How does an antibody grip a surface where oily and aromatic side chains lie among charged and polar ones? Covering the former displaces water, but the latter need partners if they are buried too. That is the problem posed by this anti-sigma factor antagonist from Desulfovibrionaceae. All structures and effects on binding here are a model's judgments, computed rather than measured.

The target: MALNQIDEGGVVILAVDGNLDGEGTQALEEKVLSLLENGTTKLLFDFSGLDYINSSGLRVLVLAYQRLKKNSGLVAICGVKDYIQEVFEVSGYDKIFPLYSSRADALGGL

The starting antibody Fv: VH: QVQLVQSGAEVKKPGASVKVSCKAFGYTFTSYPIHWVRQAPGQGLEWVGWIMTYSGKTNYAQKFQGRVTMTRDTSISTAYMELSRLRSDDTAVYYCARLHSLPIARGIWGQGTMVTVSS VL: DIQMTQSPSSVSASVGDRVTIACRASESIDSDLNWYQQRPGKAPQLLIYAAYKLHSGVPSRFSGSGSGTDFTLTINSLQPEDFATYYCQQVYSSPFTFGGGTKLEIK

Folding the sequences together gives this model.
């Protein structure tokens, strides 16, 4: 799993390549917690390179949502593949997270 | 109907290679990864690896590293698994499958391809 | 690699019986567990995903439970078509390993 941070117009973008599985989620969780501690209020997960996500990966996204909601911040997701979209739909998280087709669309909505 | 159709049975000698094909019908091939699973006669299921069909990126079980190659041809919606340096304990039915980690209505298996390795 | 251990390896039972099959993971896999049914000469079919959720079209006599390391598949009121081999699979981390299987035979 590779993780890249991009700062764009007051939005912090986390681009994830590879797997958000039991091993891959630790780095993402550390990064999310660090960003929240340093005052990040708008967070975009760019999942265009995301190959796999399981329950541990979903818990990190819920963590980000809960912390940002508590502090009047925003979180969104972009670029999910069809089979990843199905994971969100069955888990009900498509109703919680704004899902955008591209990074550009997501930035326009934040 | 959504289905995965595999190539026919193969008989090989030790030391040879085999390449099994898996053609997808009824869905967008590049939207879902393909897993390969094998089953020796009278034995359980063994995960071999998977391929991301849109990118060609692969992940193999350690047991098969260096002997297995998974590829795909997106123009004909077909995935391939090649296993080299065959030995008698590679005798198995090889399945391709569209598998997922979480609640997915679309878990689909191919019919299986028997590969027999004998001298 | 996460090892998956199924027990028992085989069960003899009669139509109408209740059967319980266990699956244990060598480390926590949360609820990232699938159950499959395989009839003789056929490819496996998904029964249960996320440890407890029934796949579409699966009869309600099948149920799954557990999280972490210990999981159970239960078949209430066994039917003739349920005589098959059952496999668990962890989908928590690659390689996505299977249990050794449990063969359910008619008594």
């Amino acid at each position: 799993m590779a993780l890249n941070q991009i700062d764009e117009g007051g939005v912090v973008i986390l681009a994830v390549d590879g797997n958000l599985d039991g091993e891959g989620t630790q780095a993402l969780e550390e990064k999310v917690l660090s960003l929240l501690e340093n005052g990040t209020t708008k967070l975009l997960f760019d999942f265009s390179g995301l190959d796999y996500i399981n329950s541990s990966g979903l818990r990190v996204l819920v963590l980000a949502y809960q912390r940002l909601k508590k502090n009047s911040g925003l979180v969104a997701i972009c670029g999910v593949k069809d089979y990843i979209q199905e994971v969100f739909e069955v888990s009900g998280y498509d109703k919680i997270f704004p899902l955008y087709s591209s990074r550009a669309d997501a930035l326009g909505g934040l | 109907q959504v289905q995965l159709v595999q190539s026919g049975a193969e008989v090989k000698k030790p030391g040879a290679s085999v390449k099994v094909s898996c053609k997808a019908f009824g869905y967008t091939f590049t939207s879902y990864p393909i897993h390969w699973v094998r089953q020796a006669p009278g034995q359980g299921l063994e995960w071999v690896g998977w391929i991301m069909t849109y990118s060609g990126k692969t992940n193999y079980a350690q047991k098969f590293q260096g002997r297995v190659t998974m590829t795909r041809d997106t123009s004909i919606s077909t995935a391939y698994m090649e296993l080299s340096r065959l030995r008698s304990d590679d005798t198995a039915v090889y399945y391709c499958a569209r598998l997922h980690s979480l609640p997915i209505a679309r878990g689909i298996w191919g019919q299986g391809t028997m590969v027999t390795v004998s001298s | 690699d996460i090892q998956m251990t199924q027990s028992p390896s085989s069960v003899s039972a009669s139509v109408g019986d209740r059967v319980t099959i266990a699956c244990r993971a060598s480390e926590s896999i949360d609820s990232d567990l699938n159950w499959y049914q395989q009839r003789p000469g056929k490819a496996p079919q998904l029964l249960i995903y996320a440890a407890y959720k029934l796949h579409s079209g699966v009869p309600s006599r099948f149920s799954g439970s557990g999280s972490g390391t210990d999981f159970t598949l239960t078949i209430n009121s066994l039917q003739p078509e349920d005589f098959a081999t059952y496999y668990c699979q962890q989908v928590y981390s690659s390689p996505f390993t299977f249990g050794g299987g449990t063969k359910l035979e008619i008594k």

Numbering runs sequentially along each chain. Each mutant is compared with the parent sequence, the best design so far.

Q: Heavy-chain Tyr32 lies against target Tyr83 and hydrogen-bonds to target Glu86, while light-chain Asp32 hydrogen-bonds to target Ser55. What happens if we change heavy-chain tyrosine 32 to asparagine and light-chain aspartate 32 to leucine?

A: Predicted binding is greatly reduced. The model cannot place the antibody reliably, so blaming lost hydrogen bonds is only an inference.

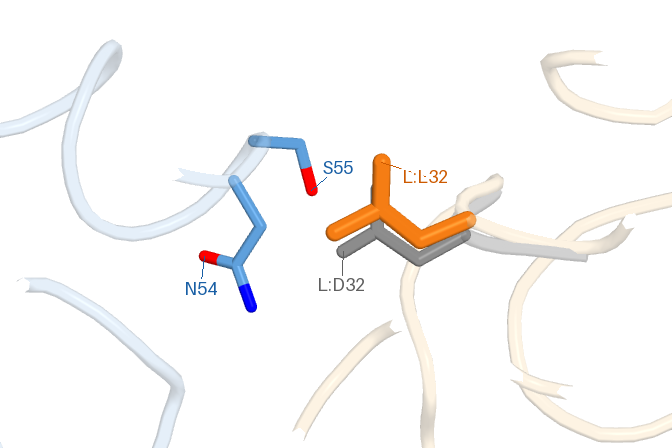
Light-chain aspartate 32 to leucine, overlaid on the parent pose near target Asn54 and Ser55, with the old side chain gray, the new orange and the target blue. Only one of the repeated predictions is pictured each time, with dashes for its possible hydrogen bonds; only those that persist from model to model count as bonds in the text.

Q: Heavy-chain Tyr54 touches target Asp51 and Lys81, and heavy-chain Ile104 grazes target Glu86. What about tyrosine 54 to aspartate with isoleucine 104 to phenylalanine?

A: This mutant is far more likely to bind, by the model, and becomes the parent sequence. Asp54 forms a salt bridge with target Lys81, and Phe104 rests against target Glu86. Charge pairing and added bulk may both contribute.

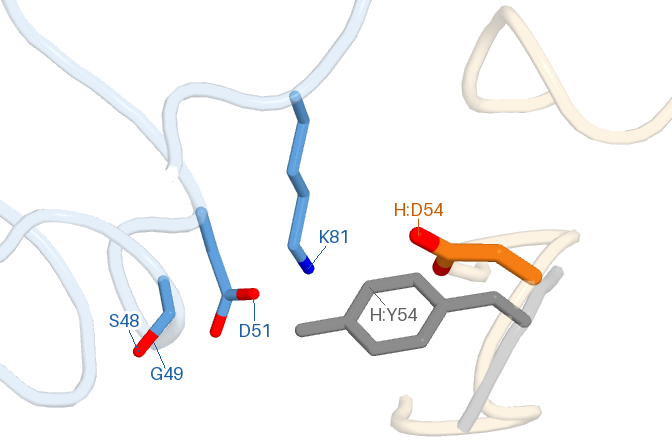
Heavy-chain tyrosine 54 to aspartate, near target Asp51 and Lys81.

Q: In the third heavy-chain binding loop, Leu102 brushes target Ser55 and Val87, and Pro103 sits on target Val90. Suppose we change leucine 102 to glycine and proline 103 to glycine?

A: Predicted binding is essentially unchanged, and the parent stays. Gly102 has no lasting contact and Gly103 only skims target Val90, suggesting that the old side chains add little here.

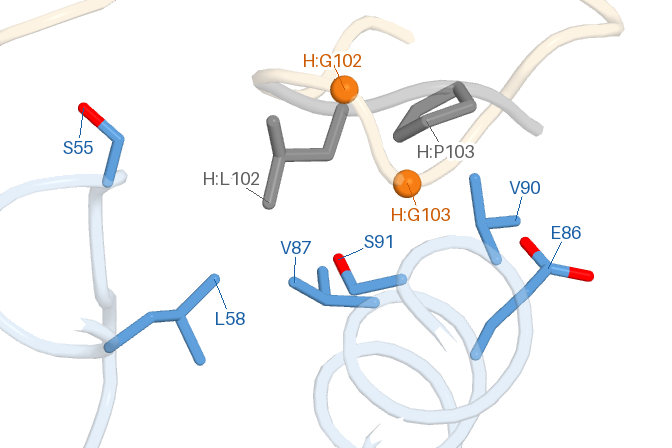
Heavy-chain leucine 102 and proline 103 to glycine, near target Ser55, Val87 and Val90.

Q: Heavy-chain Leu99 has no stable target contact. What if leucine 99 to tyrosine accompanies heavy-chain proline 103 to glycine, beside target Val90?

A: The predicted effect is neutral, so neither is kept. Neither new residue settles against the target, and the proline's contact again seems dispensable.

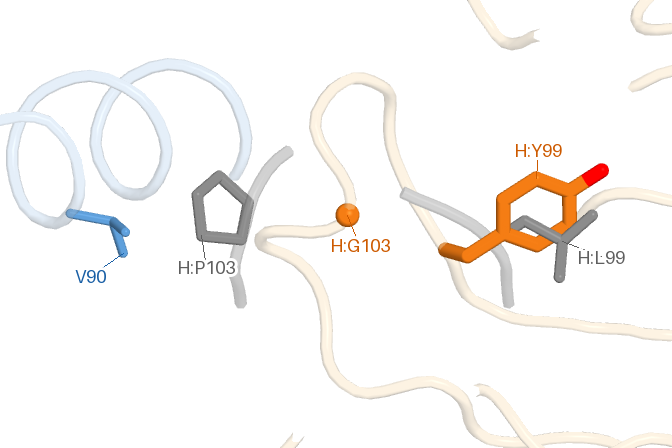
Heavy-chain leucine 99 to tyrosine and proline 103 to glycine, with target Val90.

Q: Heavy-chain Asp54 pairs with target Lys81, while heavy-chain Leu102 makes only glancing contacts. How do aspartate 54 to asparagine and leucine 102 to phenylalanine fare?

A: The predicted effect is strongly negative. Phe102 reaches target Ser55 and Leu58, but neutral Asn54 scarcely meets target Lys81. The lost salt bridge is a plausible cause, though the bulky ring may share the blame.

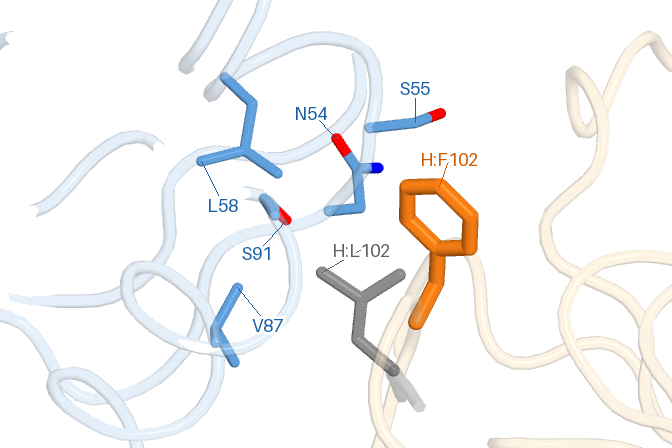
Heavy-chain leucine 102 to phenylalanine, near target Ser55 and Leu58.

Q: Neither heavy-chain Leu99 nor heavy-chain Arg106 touches the target consistently. What comes of leucine 99 to tyrosine with arginine 106 to leucine?

A: Predicted binding is improved, and both are carried forward. Tyr99 now meets target Tyr83, and heavy-chain Phe104 gains target Tyr52, Ile53 and Tyr83. Leu106 makes no lasting contact, so it may act through loop shape.

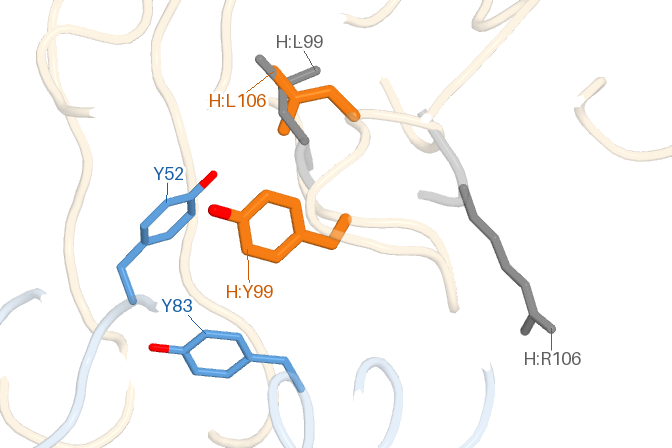
Heavy-chain leucine 99 to tyrosine and arginine 106 to leucine, with target Tyr52 and Tyr83.

Q: Heavy-chain Tyr32 and Asp54 engage target Glu86 and Lys81, respectively. What if we change tyrosine 32 to histidine and aspartate 54 to tyrosine?

A: By the model, binding becomes much less likely. His32 keeps the hydrogen bond to target Glu86 but no longer packs against it, and Tyr54 hardly reaches target Lys81. The missing salt bridge is again a suspect.

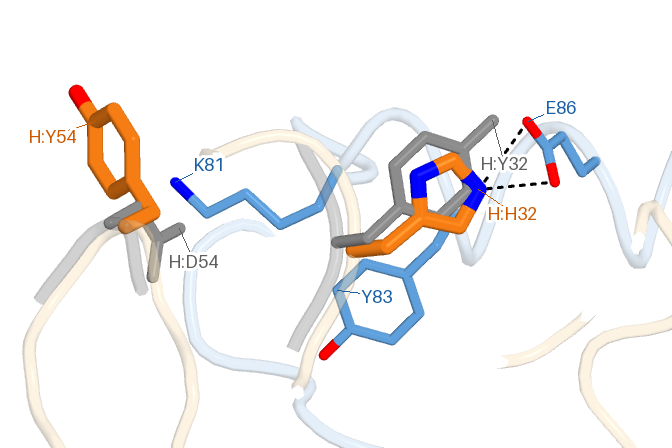
Heavy-chain tyrosine 32 to histidine and aspartate 54 to tyrosine, near target Lys81, Tyr83 and Glu86.

Q: Heavy-chain Leu102 now grazes target Val87, and heavy-chain Pro103 still covers target Val90. What do leucine 102 to glycine and proline 103 to glycine do in this parent?

A: The predicted effect is positive, giving a new parent sequence. The Gly102 backbone hydrogen-bonds to target Glu86, Gly103 brushes target Val87, and heavy-chain Ser31 gains a backbone hydrogen bond with target Tyr83. This same pair is neutral in the earlier parent, so flexibility may pay only once heavy-chain Tyr99 and Leu106 are present.

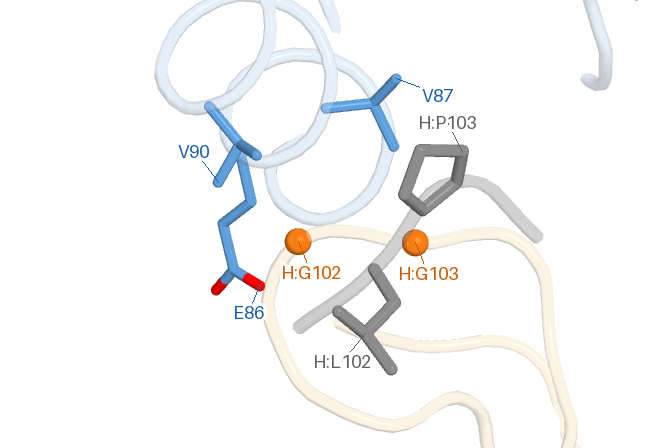
Heavy-chain leucine 102 and proline 103 to glycine, near target Glu86, Val87 and Val90.

Q: Heavy-chain Gly102 bonds to target Glu86, and heavy-chain Phe104 nestles among target Tyr52, Ile53, Tyr83, Ile84 and Val87. What follows from glycine 102 to alanine and phenylalanine 104 to valine?

A: Predicted binding is reduced. Ala102 loses the hydrogen bond, and Val104 only skims target Val87, probably being too small for this hydrophobic pocket.

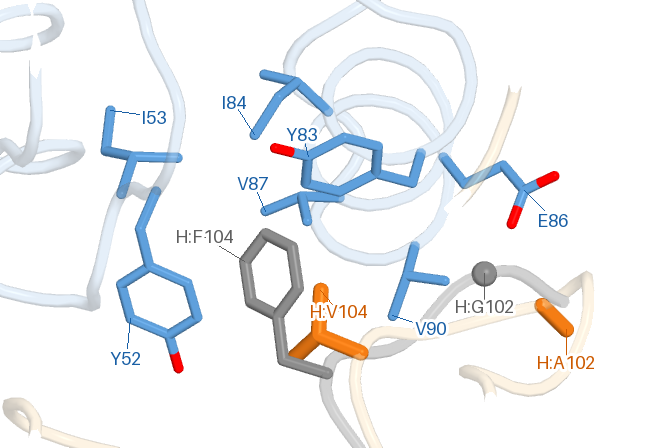
Heavy-chain glycine 102 to alanine and phenylalanine 104 to valine, near target Tyr52, Glu86 and Val87.

Q: Heavy-chain Met52 lies on target Asp51. What about methionine 52 to tyrosine with, in the pocket, heavy-chain phenylalanine 104 to isoleucine?

A: The model finds this mutant far less likely to bind. The new tyrosine adds contact with target Tyr83, but Ile104 retains only target Tyr52, and the salt bridge to target Lys81 disappears. A branched chain seems a poor substitute for the ring, though either replacement may hurt.

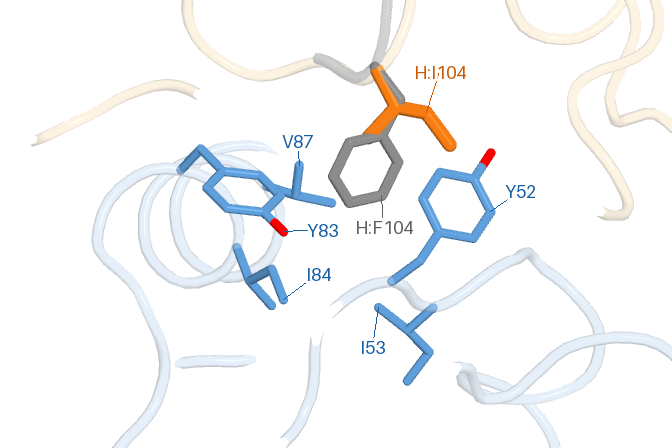
Heavy-chain phenylalanine 104 to isoleucine, among target Tyr52, Ile53, Tyr83, Ile84 and Val87.

Q: Heavy-chain Ser31 hydrogen-bonds to target Asp82 and Tyr83, and light-chain Tyr92 covers target Asn54 and Ser56. Suppose we try serine 31 to methionine and tyrosine 92 to asparagine?

A: Predicted binding is about the same, and the parent stands. Met31 still touches target Asp82, and Asn92 keeps a backbone hydrogen bond to target Asn54. A new bond from heavy-chain Ser101 to target Glu86 may offset the losses.

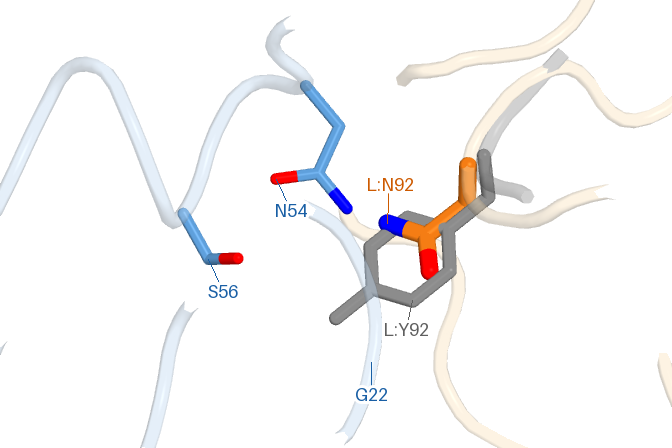
Light-chain tyrosine 92 to asparagine, near target Gly22, Asn54 and Ser56.

Q: Light-chain Asp30 pairs with target Arg59, and light-chain Asp32 hydrogen-bonds to target Ser55. What of aspartate 30 to tryptophan and aspartate 32 to serine?

A: Predicted binding falls sharply. The pose shifts, bringing Trp30 against target Gln85, Asp94 and Leu99, and Ser32 to the backbone of target Leu99. Together, the aspartates probably help orient the antibody.

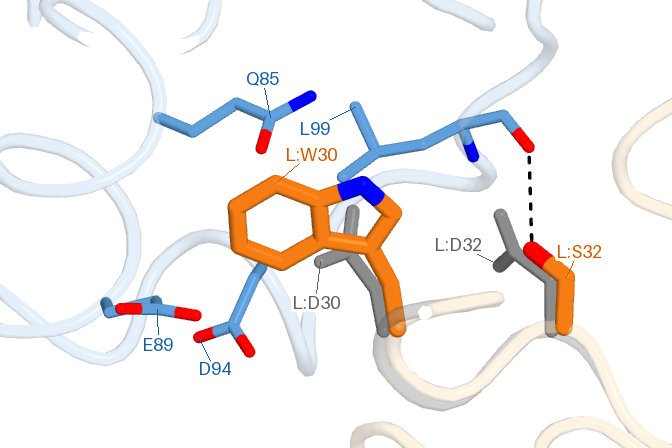
Light-chain aspartate 30 to tryptophan and aspartate 32 to serine, with the parent overlaid on the new pose near target Gln85, Asp94 and Leu99.

Q: Heavy-chain Tyr99 touches target Tyr83, while light-chain Lys53 has no regular target partner. How do tyrosine 99 to phenylalanine and lysine 53 to asparagine fare?

A: The predicted effect is negligible, and neither is adopted. Phe99 meets target Tyr52 and Tyr83, suggesting that the hydroxyl is optional.

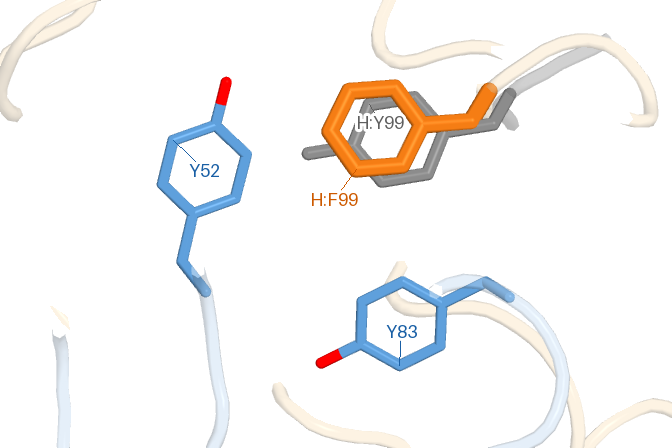
Heavy-chain tyrosine 99 to phenylalanine, beside target Tyr52 and Tyr83.

Q: Heavy-chain Ser31 and Pro33 sit against target Asp82 and Tyr83. What if we change serine 31 to threonine and proline 33 to methionine?

A: Predicted binding is much reduced. Met33 still touches target Tyr83, but Thr31 loses the serine's hydrogen bonds, and heavy-chain Trp50, Asp54 and Tyr99 lose contacts too. Since position 31 tolerates methionine in another mutant, losing proline's rigidity is a reasonable suspect, though threonine's branching could matter.

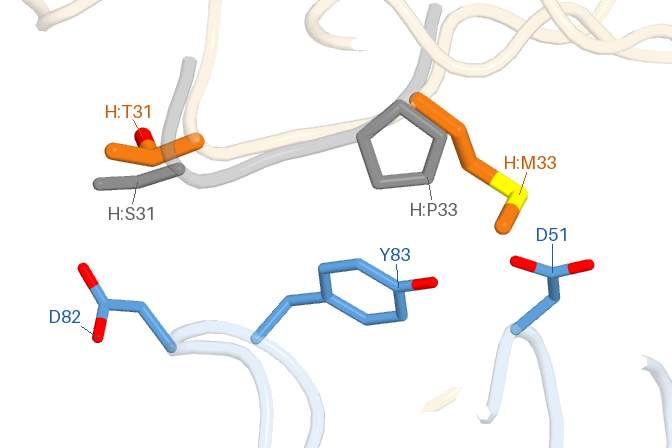
Heavy-chain serine 31 to threonine and proline 33 to methionine, near target Asp82 and Tyr83.

Q: Heavy-chain Tyr32 bonds to target Glu86, and light-chain Tyr92 to target Asn54. What happens with tyrosine 32 to tryptophan and tyrosine 92 to arginine?

A: A large negative effect is predicted. Trp32 keeps its packing but loses the hydrogen bond. Arg92 keeps its backbone bond but approaches target Arg59, where like charges probably repel.

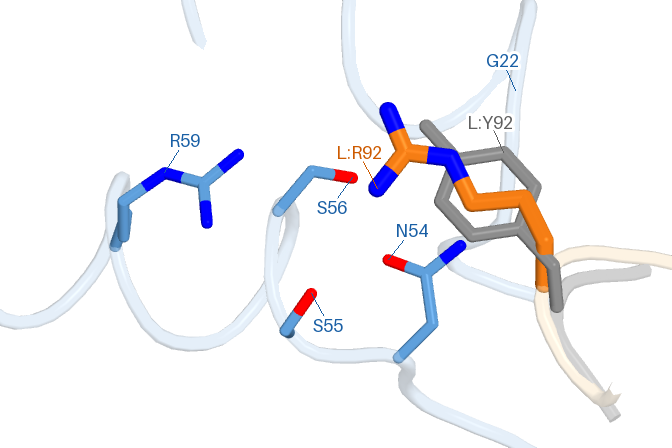
Light-chain tyrosine 92 to arginine, near target Asn54, Ser56 and Arg59.

Q: Heavy-chain Phe104 fills the pocket, and the light-chain Val91 backbone bonds to target Tyr52. What about phenylalanine 104 to arginine and valine 91 to threonine?

A: This mutant is less likely to bind, by the model. Thr91 preserves its bond. Arg104 touches target Tyr52 and Val87 and hydrogen-bonds to the target Ile53 backbone, but its charge likely suits these oily surroundings poorly.

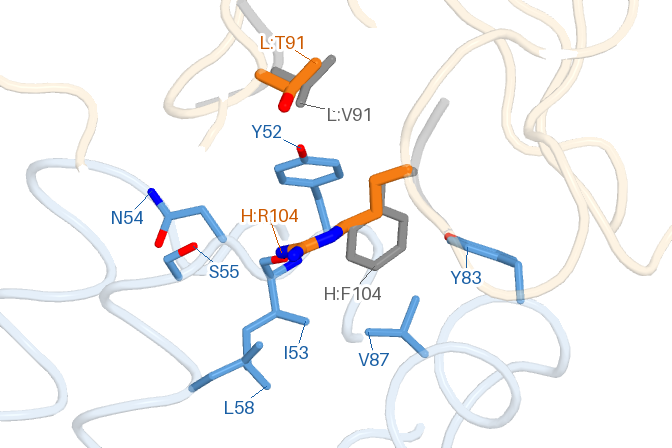
Heavy-chain phenylalanine 104 to arginine and light-chain valine 91 to threonine, near target Tyr52, Ile53 and Val87.

Q: Heavy-chain Tyr32 spans target Tyr83 and Glu86, and light-chain Ser93 touches target Asp21. Suppose we change tyrosine 32 to phenylalanine and serine 93 to proline?

A: The predicted effect is negative. Pro93 still meets target Asp21, while Phe32 keeps target Tyr83 but loses target Glu86, which points toward the missing hydroxyl.

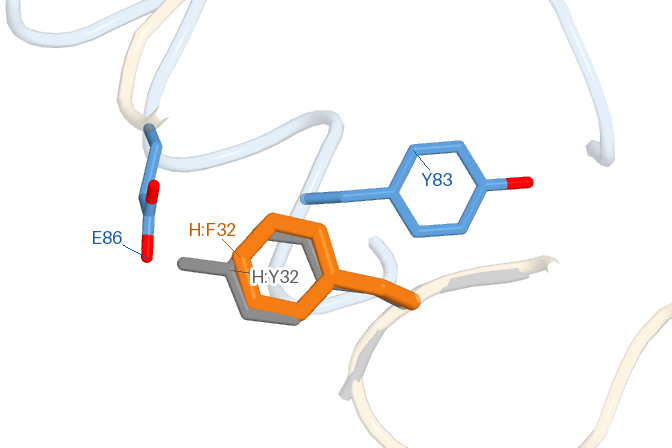
Heavy-chain tyrosine 32 to phenylalanine, beside target Tyr83 and Glu86.

Q: Light-chain Phe96 rests on target Tyr52. What does phenylalanine 96 to tyrosine do alongside heavy-chain tyrosine 32 to leucine, next to target Tyr83 and Glu86?

A: Predicted binding is greatly reduced. Tyr96 trades its packing for a hydrogen bond to target Asp21, Leu32 holds only target Tyr83, and heavy-chain Ser31 loses its contacts. Both replacements may contribute.

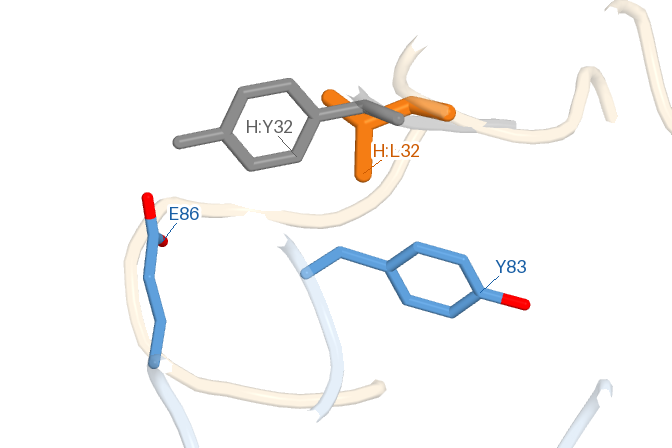
Heavy-chain tyrosine 32 to leucine, beside target Tyr83 and Glu86.

The best design overall carries heavy-chain Asp54, Tyr99, Gly102, Gly103, Phe104 and Leu106, with the light chain unaltered. The model is confident in its interface and finds it far more likely to bind than the start.

Its sequence: VH: QVQLVQSGAEVKKPGASVKVSCKAFGYTFTSYPIHWVRQAPGQGLEWVGWIMTDSGKTNYAQKFQGRVTMTRDTSISTAYMELSRLRSDDTAVYYCARYHSGGFALGIWGQGTMVTVSS VL: DIQMTQSPSSVSASVGDRVTIACRASESIDSDLNWYQQRPGKAPQLLIYAAYKLHSGVPSRFSGSGSGTDFTLTINSLQPEDFATYYCQQVYSSPFTFGGGTKLEIK

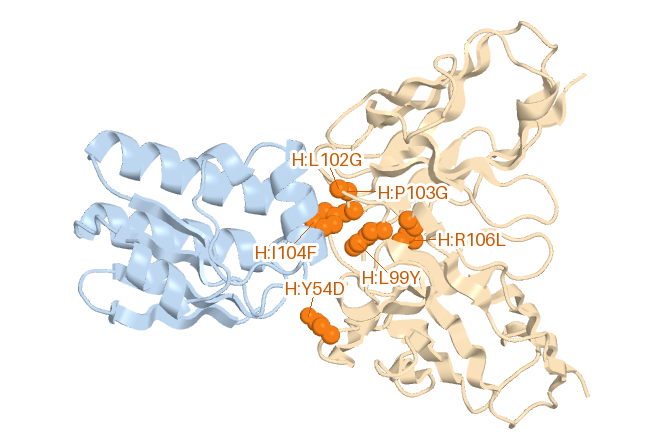
The final complex, with the target pale blue, the antibody pale orange and side chains that differ from the start as orange spheres.

So what does this target want? Because replacements come in pairs, individual roles remain inferences. The predictions favor an aromatic center: phenylalanine at heavy-chain 104 among target Tyr52, Ile53, Tyr83, Ile84 and Val87, tyrosine or phenylalanine at heavy-chain 99, and heavy-chain Trp50 and light-chain Phe96 against target Tyr52. Glycines at heavy-chain 102 and 103 are favored once heavy-chain Tyr99 and Leu106 are in place.

Around that center, they favor matched polar partners: heavy-chain Asp54 for target Lys81, heavy-chain Tyr32 for target Glu86, and light-chain Asp30 and Asp32 for target Arg59 and Ser55. They disfavor mutants that remove those partners, replace heavy-chain Pro33, bring positive charge near target Arg59, or put a smaller or charged side chain at heavy-chain 104.